# Fitting a nanobody to a DUF1016 domain

A binder facing helices and loops has to cover nonpolar side chains while giving the polar groups among them partners to replace the water they lose. That was the problem for this nanobody, whose target was a DUF1016 N-terminal domain-containing protein from Bacteroidota. All structures and binding effects described here were computed, and none was measured.

Target sequence: MTNFAQLIKAVAFTHQQLQSKAAGAVNQALTIRNYLIGYYIVEFEQNGKGRAAYGKNLLEKMAVKLAIRGLTAPELSRCRQFYLVYPQILGTLSQEFHLLPANIFGTLSQESKKAAPAKRVTVTAAKIVSNLSFSHIAELIKIEDPLKRSFYEVEAIKGIWGVRELKRQINSLYFERSSLSSKPQKLSAAIRKR

Starting nanobody: QVQLQESGGGLVQPGGSLRLSCSASGSDFSRFPLGWYRQALGKQRELVANIHRAAPPYYIDSVKGRFTISRDNAKNMVYLQMNSLKPEDTAVYFCNAIRLVFGSGIPILNYWGQGTQVTVSS

In silico complex, binder last:
């Protein structure tokens, strides 16, 4: 760094990169928390005693008892739906344990004495947790058609869309236009410039 | 203690089929998320398919239409039917089960089998 302008550029770049990484880590942790909450809710409901004891009021009773800011009954419902829509994520979390406290997730395995399997699992589902915030996921879980939902997952990750851009593309029927258009790439590019 | 045991692996030619089985001993896993993962030599372990009672089975794109996951709750078995096998499917295949434990301690227990080798080669 031989001059002031170069120093300023280096500081600004370093700040932007590491601040962005820190925000991503927080989003990822909160997304994983909400996924596990959804798993706990579904497993509790699937236990016949849990369903019989609480019925349709379960989420409201949980929200009152937990008294955690932001974990309202609607937010707990979104957590539940997140698990139901993305069941593939659960097994992946055991391989991404650096995002979980060690006392939440235990691994029990007959392979412990086997010649080492080399590496942890890397799956497409982990990209959802790593690249999208829970606000993105809250929009995606509203989409009932799995093909349409997968389209927006891919486009949002590829295009690095914020939540507002994702909402705009869904509301403008981008999937439907790209499925019916002879030149979806041109249309997609024109939309992104906006 | 719960144990998972895979079987049904082997050597098969491209285009062939295999059926992997996974048995669970010591516990009823009919309620739990179940899955198949694979790990090729020098690669990371990856999800292939999973099944839980609240949603349809999930498959990664590379196996959709060729592989079918199913469960037999009466026998505590999960299966992976693998059709139209390709050399890229060569890997050790692992059975996975996940159990939620309400209470103190570790609330989520993750079970893995020892794996079964699948080799697709002429």
């Amino acid at each position: 760094m031989t001059n002031f302008a170069q120093l300023i550029k280096a500081v600004a770049f370093t700040h932007q990169q590491l601040q962005s990484k820190a925000a991503g880590a927080v989003n990822q942790a909160l997304t994983i928390r909400n996924y596990l909450i959804g798993y706990y809710i579904v497993e509790f409901e699937q236990n016949g005693k849990g369903r019989a004891a609480y019925g349709k009021n379960l989420l409201e009773k949980m929200a009152v008892k937990l008294a955690i800011r932001g974990l309202t009954a609607p937010e707990l419902s979104r957590c539940r739906q997140f698990y139901l829509v993305y069941p593939q994520i659960l097994g992946t979390l055991s391989q991404e344990f650096h995002l979980l406290p060690a006392n939440i997730f235990g691994t029990l395995s007959q392979e412990s004495k086997k010649a080492a399997p080399a590496k942890r699992v890397t799956v497409t589902a982990a990209k959802i947790v790593s690249n999208l915030s829970f606000s993105h996921i809250a929009e995606l879980i509203k989409i009932e058609d799995p093909l349409k939902r997968s389209f927006y997952e891919v486009e949002a990750i590829k295009g690095i869309w914020g939540v507002r851009e994702l909402k705009r593309q869904i509301n403008s029927l981008y999937f439907e236009r790209s499925s019916l258009s002879s030149k979806p790439q041109k249309l997609s590019a024109a939309i992104r410039k906006r | 203690q719960v144990q998972l045991q895979e079987s049904g692996g082997g050597l098969v030619q491209p285009g062939g089929s295999l059926r992997l089985s996974c048995s669970a001993s010591g516990s009823d896993f009919s309620r739990f998320p179940l899955g198949w993962y694979r790990q090729a030599l020098g690669k990371q372990r990856e999800l292939v398919a999973n099944i839980h009672r609240a949603a349809p089975p999930y498959y990664i794109d590379s196996v959709k239409g060729r592989f079918t996951i199913s469960r037999d709750n009466a026998k505590n078995m999960v299966y992976l039917q693998m059709n139209s096998l390709k050399p890229e499917d060569t890997a050790v295949y692992f059975c996975n089960a996940i159990r939620l434990v309400f209470g103190s301690g570790i609330p989520i227990l993750n079970y893995w089998g020892q794996g079964t080798q699948v080799t697709v080669s002429s």

Residues are numbered sequentially along each chain, without an antibody numbering scheme. Each variant was compared with the baseline, the best design up to that point.

## Ala54 to Gly and Ile108 to Pro

This pair left predicted binding about the same, and the baseline stayed. In CDR3, Ile108 had packed against target Leu36, Tyr39, Tyr40 and Phe105 and made backbone hydrogen bonds. Proline, which lacks a backbone NH, met target Leu93 and Phe97 in a shifted pose, perhaps trading one nonpolar patch for another. CDR2 position 54 only grazed the target with either residue.

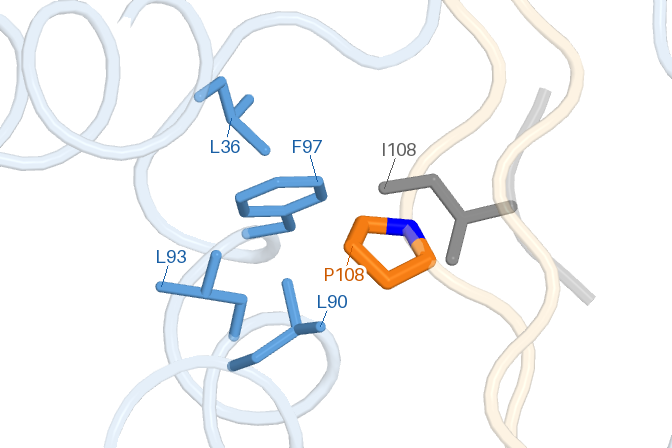
Ile108 to Pro near target Leu36, Leu93 and Phe97, with the old binder overlaid on the new pose (old side chain gray, new orange, target residues blue). Here and below, any dashes link polar atoms that lie close in one sampled model; a bond that most other predictions lack is treated as absent in the text.

## Ser104 to Pro

The predicted effect was negative, so the substitution was dropped. Neither residue at this CDR3 position held a steady target contact. The pose moved and binder Ile108 lost target Leu36, suggesting an indirect effect through loop shape.

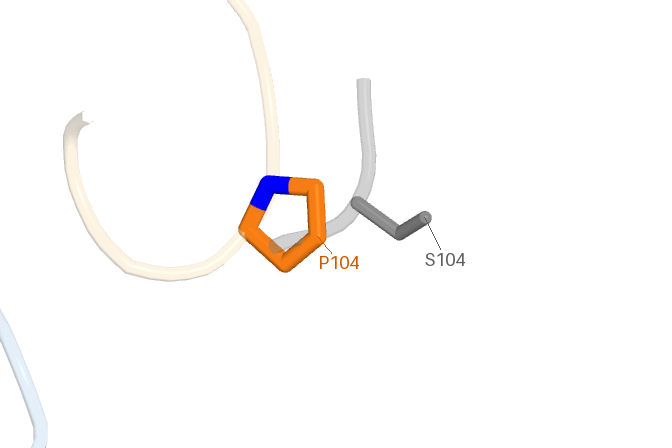
Ser104 to Pro, with no target residue close enough to draw.

## Arg53 to Lys, Tyr58 to Leu and Ile108 to Thr

Together these were predicted to impair binding severely and were discarded. In CDR2, Arg53 had hydrogen-bonded to target Gln46 and Tyr58 had rested against target Gln88, while Ile108 had occupied a nonpolar patch. No reliable pose emerged, so the cause could not be traced.

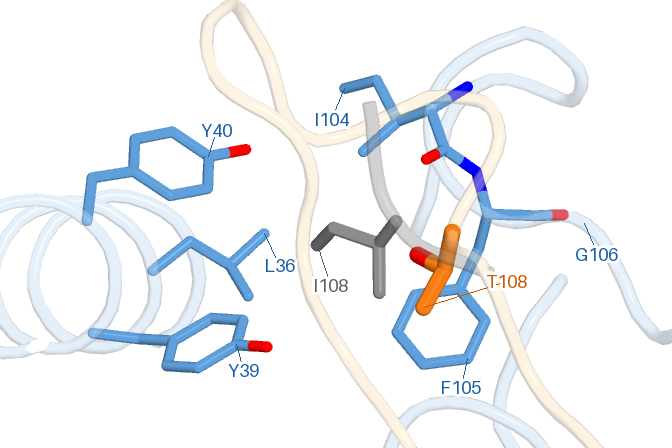
Ile108 to Thr overlaid on the earlier pose, near target Leu36, Tyr39 and Tyr40.

## His52 to Arg and Ile108 to Phe

The predicted effect was roughly neutral, leaving the baseline in place. His52 in CDR2 had packed against target Tyr83 and Pro87, and arginine added hydrogen bonds to the backbone of target Tyr83 and Leu84. As the pose shifted, Phe108 settled against target Leu36, Leu93 and Phe97. The new contacts brought no net gain.

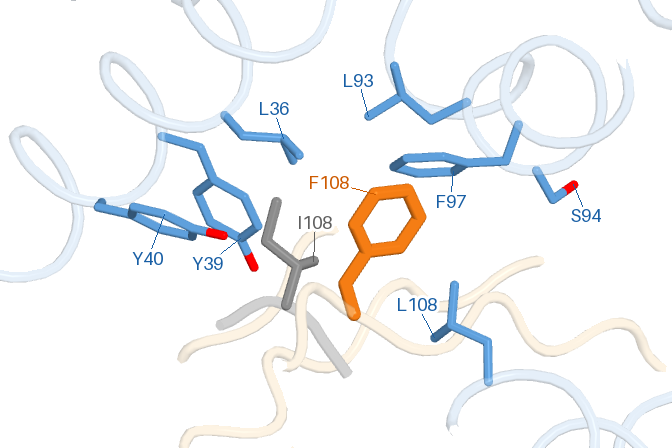
Ile108 to Phe near target Leu36, Leu93 and Phe97.

## Pro107 to Lys

Lysine was predicted to impair binding and was not kept. Pro107 in CDR3 had packed against target Ile104, which lysine merely brushed, and CDR2 lost contacts with target Pro87. A flexible, charged side chain probably suited this nonpolar neighborhood poorly.

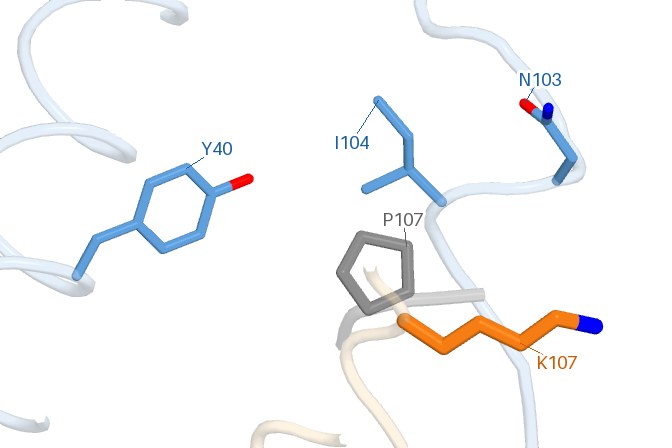
Pro107 to Lys beside target Asn103 and Ile104.

## Ile108 to Phe

Alone, this substitution was predicted to improve binding, and it entered the baseline. Phenylalanine kept isoleucine's contact with target Leu36 but exchanged the others for Leu90, Leu93 and Ser94. In the shifted pose, framework Tyr37 gained a hydrogen bond to target Gln95. The larger ring probably filled the leucine-rich patch better, and the comparison suggested that Arg52 had earlier cancelled its benefit.

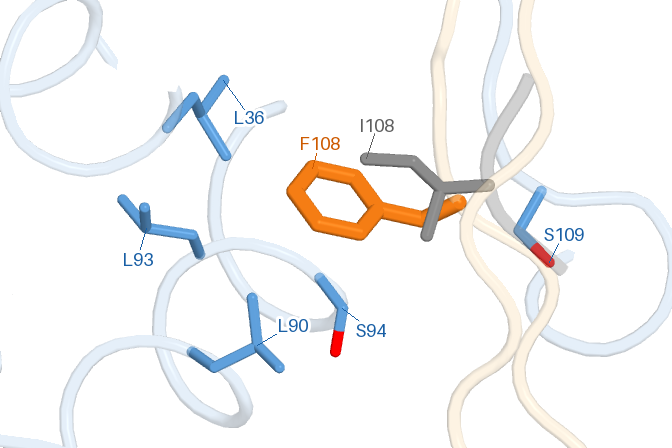
Ile108 to Phe near target Leu36, Leu90, Leu93 and Ser94, with the old binder overlaid on the new pose.

## Pro33 to Leu, Gly105 to Phe and Ile106 to Ser

The combination had a negative predicted effect and was set aside. In CDR1, Leu33 kept proline's contact with target Leu90 but swapped Tyr39 for Pro87. In CDR3, position 105 still made only glancing contact. Ile106 had packed against target Phe97, Phe105 and Leu108, whereas serine met target Gln110. Lost nonpolar packing may have contributed, although the pose also moved.

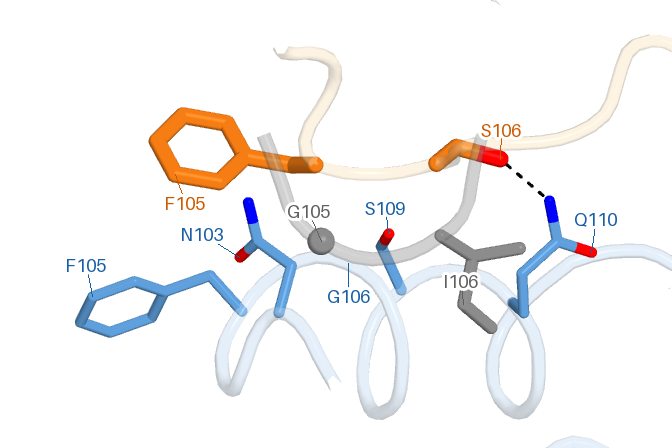
Ile106 to Ser and Gly105 to Phe near target Phe105, Ser109 and Gln110, with the old binder overlaid on the new pose.

## Leu100 to Phe and Pro107 to Ala

These CDR3 substitutions were predicted to improve binding, and both were carried forward. Phe100 retained leucine's contacts with target Tyr39 and Tyr40 while giving up Leu90. Position 107 switched from target Phe105 to target Leu108. Aromatic packing against the tyrosines or a less constrained loop could explain the gain, but the two were not separated.

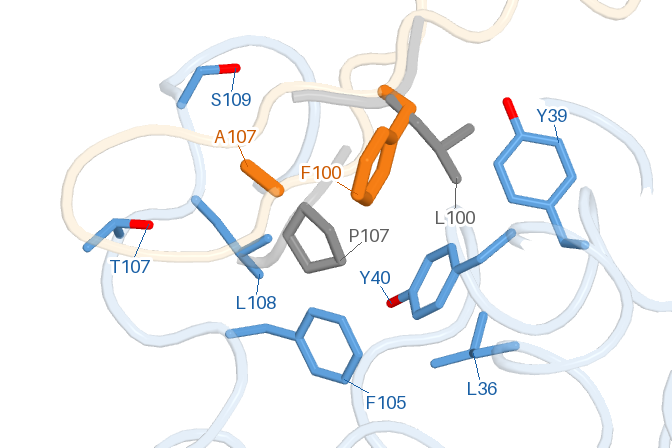
Leu100 to Phe and Pro107 to Ala near target Tyr39, Tyr40 and Leu108.

## Pro33 to Ala, Arg53 to Tyr and Asn110 to Leu

The predicted effect was strongly negative, and none was retained. Ala33 had only a weak hold on target Leu90. Tyr53 hydrogen-bonded to target Glu43 but could not reproduce arginine's salt bridge. In CDR3, leucine gave up Asn110's hydrogen bonds to target Ser94 and Gln95, making a backbone bond to target Gln110 instead. Any of these losses could have mattered.

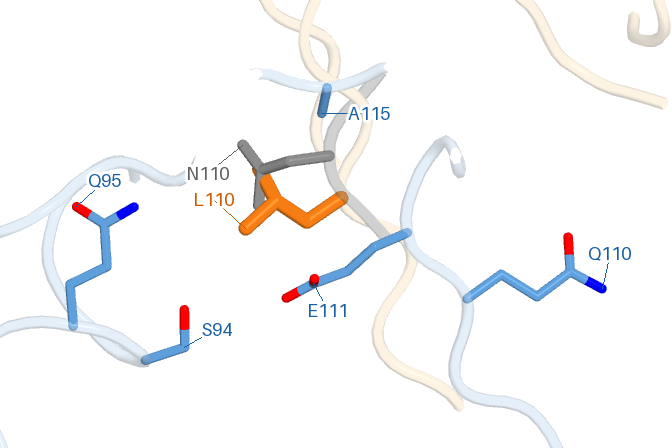
Asn110 to Leu near target Ser94, Gln95 and Gln110.

## Ile98 to Leu and Asn110 to His

This variant was predicted to impair binding greatly, so the baseline held. Ile98 in CDR3 had packed against target Leu90, and Asn110 had bonded to target Ser94 and Gln95. Without a trustworthy pose, the new contacts could not be read.

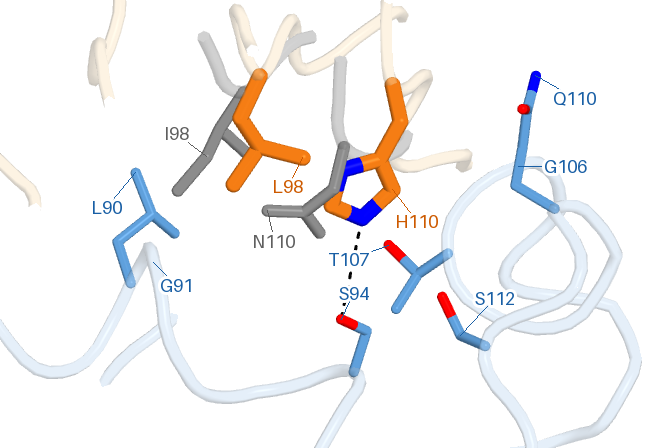
Asn110 to His and Ile98 to Leu near target Leu90, Gly91 and Ser94.

## Asn110 to Gln

One extra methylene had a large negative predicted effect and was rejected. Glutamine lost asparagine's bonds to target Ser94 and Gln95, reaching the backbone of target Gly91 instead. The pose shifted, and binder Tyr37 also lost its bond to Gln95. The site apparently needed an amide at asparagine's shorter reach.

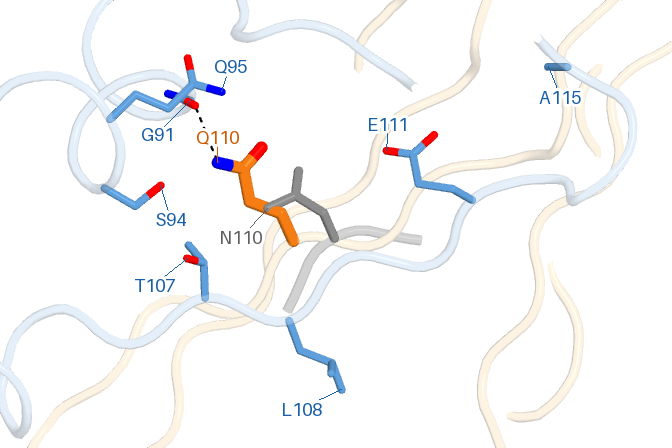
Asn110 to Gln near target Gly91, Ser94 and Gln95.

## Ile106 to Thr

Predicted binding was essentially unchanged, and isoleucine stayed. In this baseline it only skimmed the target, while threonine made a backbone hydrogen bond with target Ile104. There was probably little side-chain packing to lose.

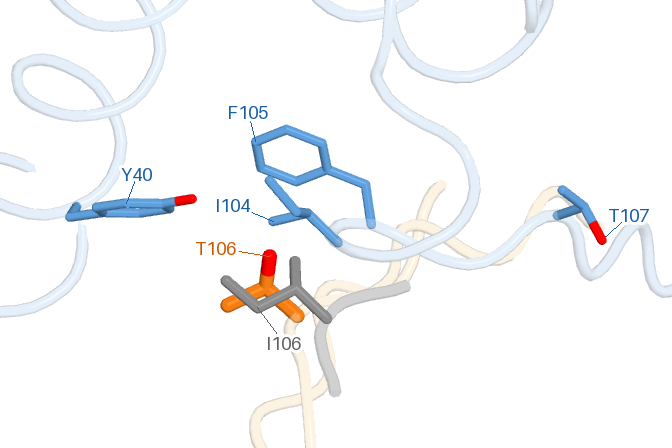
Ile106 to Thr near target Tyr40, Ile104 and Phe105.

## Ile98 to Leu

On its own, leucine was predicted to impair binding and was not adopted. It kept the contact with target Leu90 and added Ser94, while binder Asn110 stopped packing against target Gln95. Moving the side-chain branch may have disturbed that neighboring fit, though the contacts offered no firm explanation.

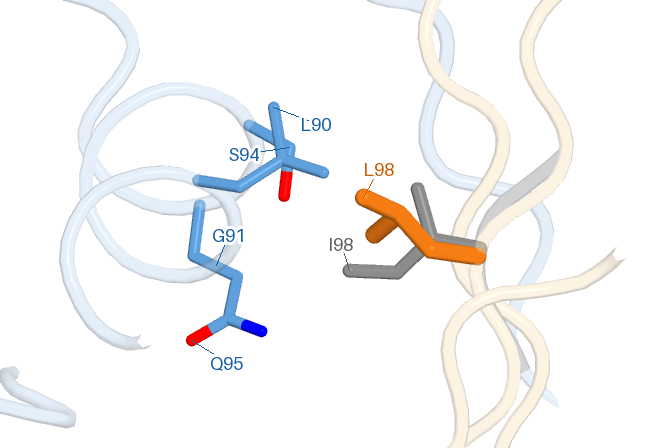
Ile98 to Leu near target Leu90, Ser94 and Gln95.

## Tyr58 to Trp, Ser104 to Pro and Ala107 to Leu

The predicted effect was positive, and all three joined the baseline. Trp58 preserved the packing against target Gln88 and added a hydrogen bond. Leu107 extended alanine's contact with target Leu108 to target Leu100. Proline, unfavorable alone in the starting design, now packed against target Ile104 where serine had made no steady contact. Broader nonpolar coverage plausibly outweighed binder Asn110's lost bond to target Gln95, but no single substitution could be credited.

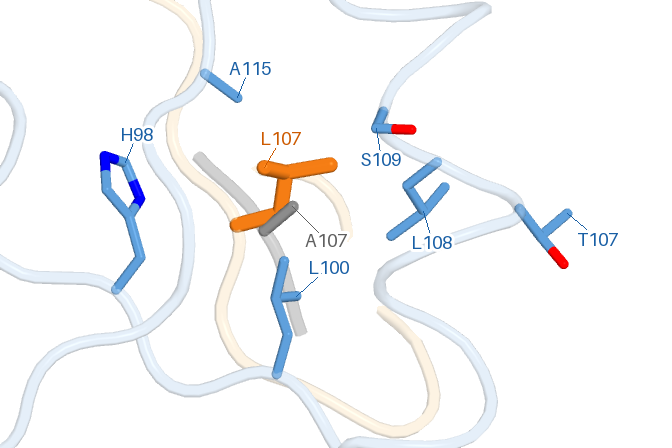
Ala107 to Leu near target His98, Leu100 and Leu108.

## Ile98 to Val and Phe102 to Ala

This pair was predicted to impair binding sharply and was discarded. Ile98 had packed against target Leu90 and Ser94, whereas Phe102 in CDR3 had no stable target contact. Smaller side chains might have loosened the interface or the loop, but no dependable pose was available to show it.

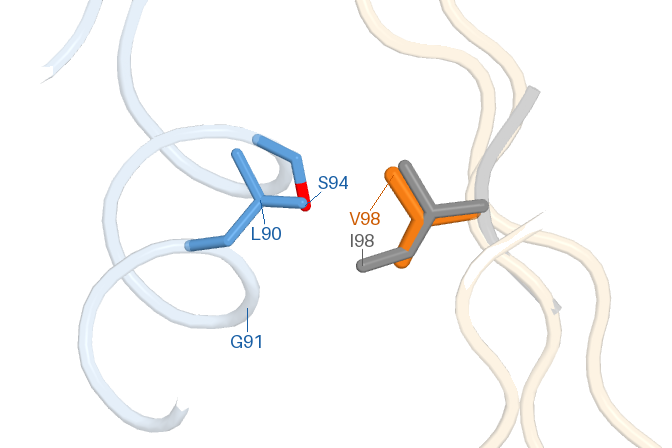
Ile98 to Val overlaid on the earlier pose, near target Leu90, Gly91 and Ser94.

## What the predictions favored

The best design carried Trp58, Phe100, Pro104, Leu107 and Phe108. Its predicted binding was far better than the start's, with moderate confidence in the modelled interface.

Best design: QVQLQESGGGLVQPGGSLRLSCSASGSDFSRFPLGWYRQALGKQRELVANIHRAAPPWYIDSVKGRFTISRDNAKNMVYLQMNSLKPEDTAVYFCNAIRFVFGPGILFLNYWGQGTQVTVSS

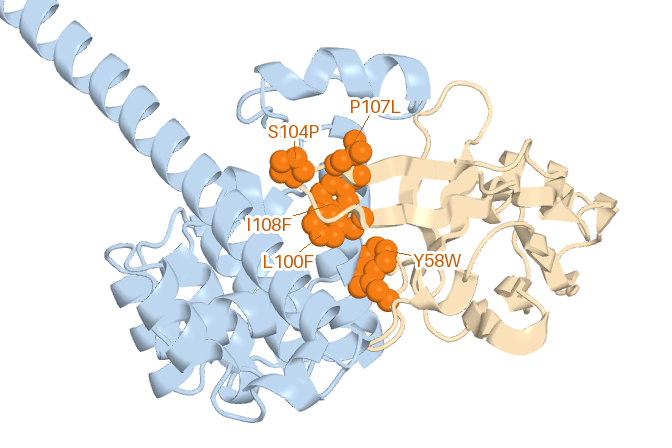
The final complex, with the target pale blue, the binder pale orange and side chains that differ from the start as orange spheres.

The predictions favored a largely nonpolar CDR3. Binder Phe108, the only substitution favorable on its own, covered target Leu36, Tyr39 and Leu90, with isoleucine preferred at 98 beside target Leu90. Less firmly, they supported an aromatic at 100 against the target's Tyr39 and Tyr40, and a nonpolar residue at 107 against the target's loop and Leu108.

Among polar contacts, the clearest preference was for a short amide, binder Asn110, at target Ser94. The best model also paired binder Arg53 with target Glu43, Trp58 with target Gln88, and Tyr37 with target Gln95, though none was tested alone. The predictions argued against lengthening Asn110, replacing Ile98 with leucine, or putting lysine at 107 and probably arginine at 52. Proline at 104 was favored only alongside other substitutions.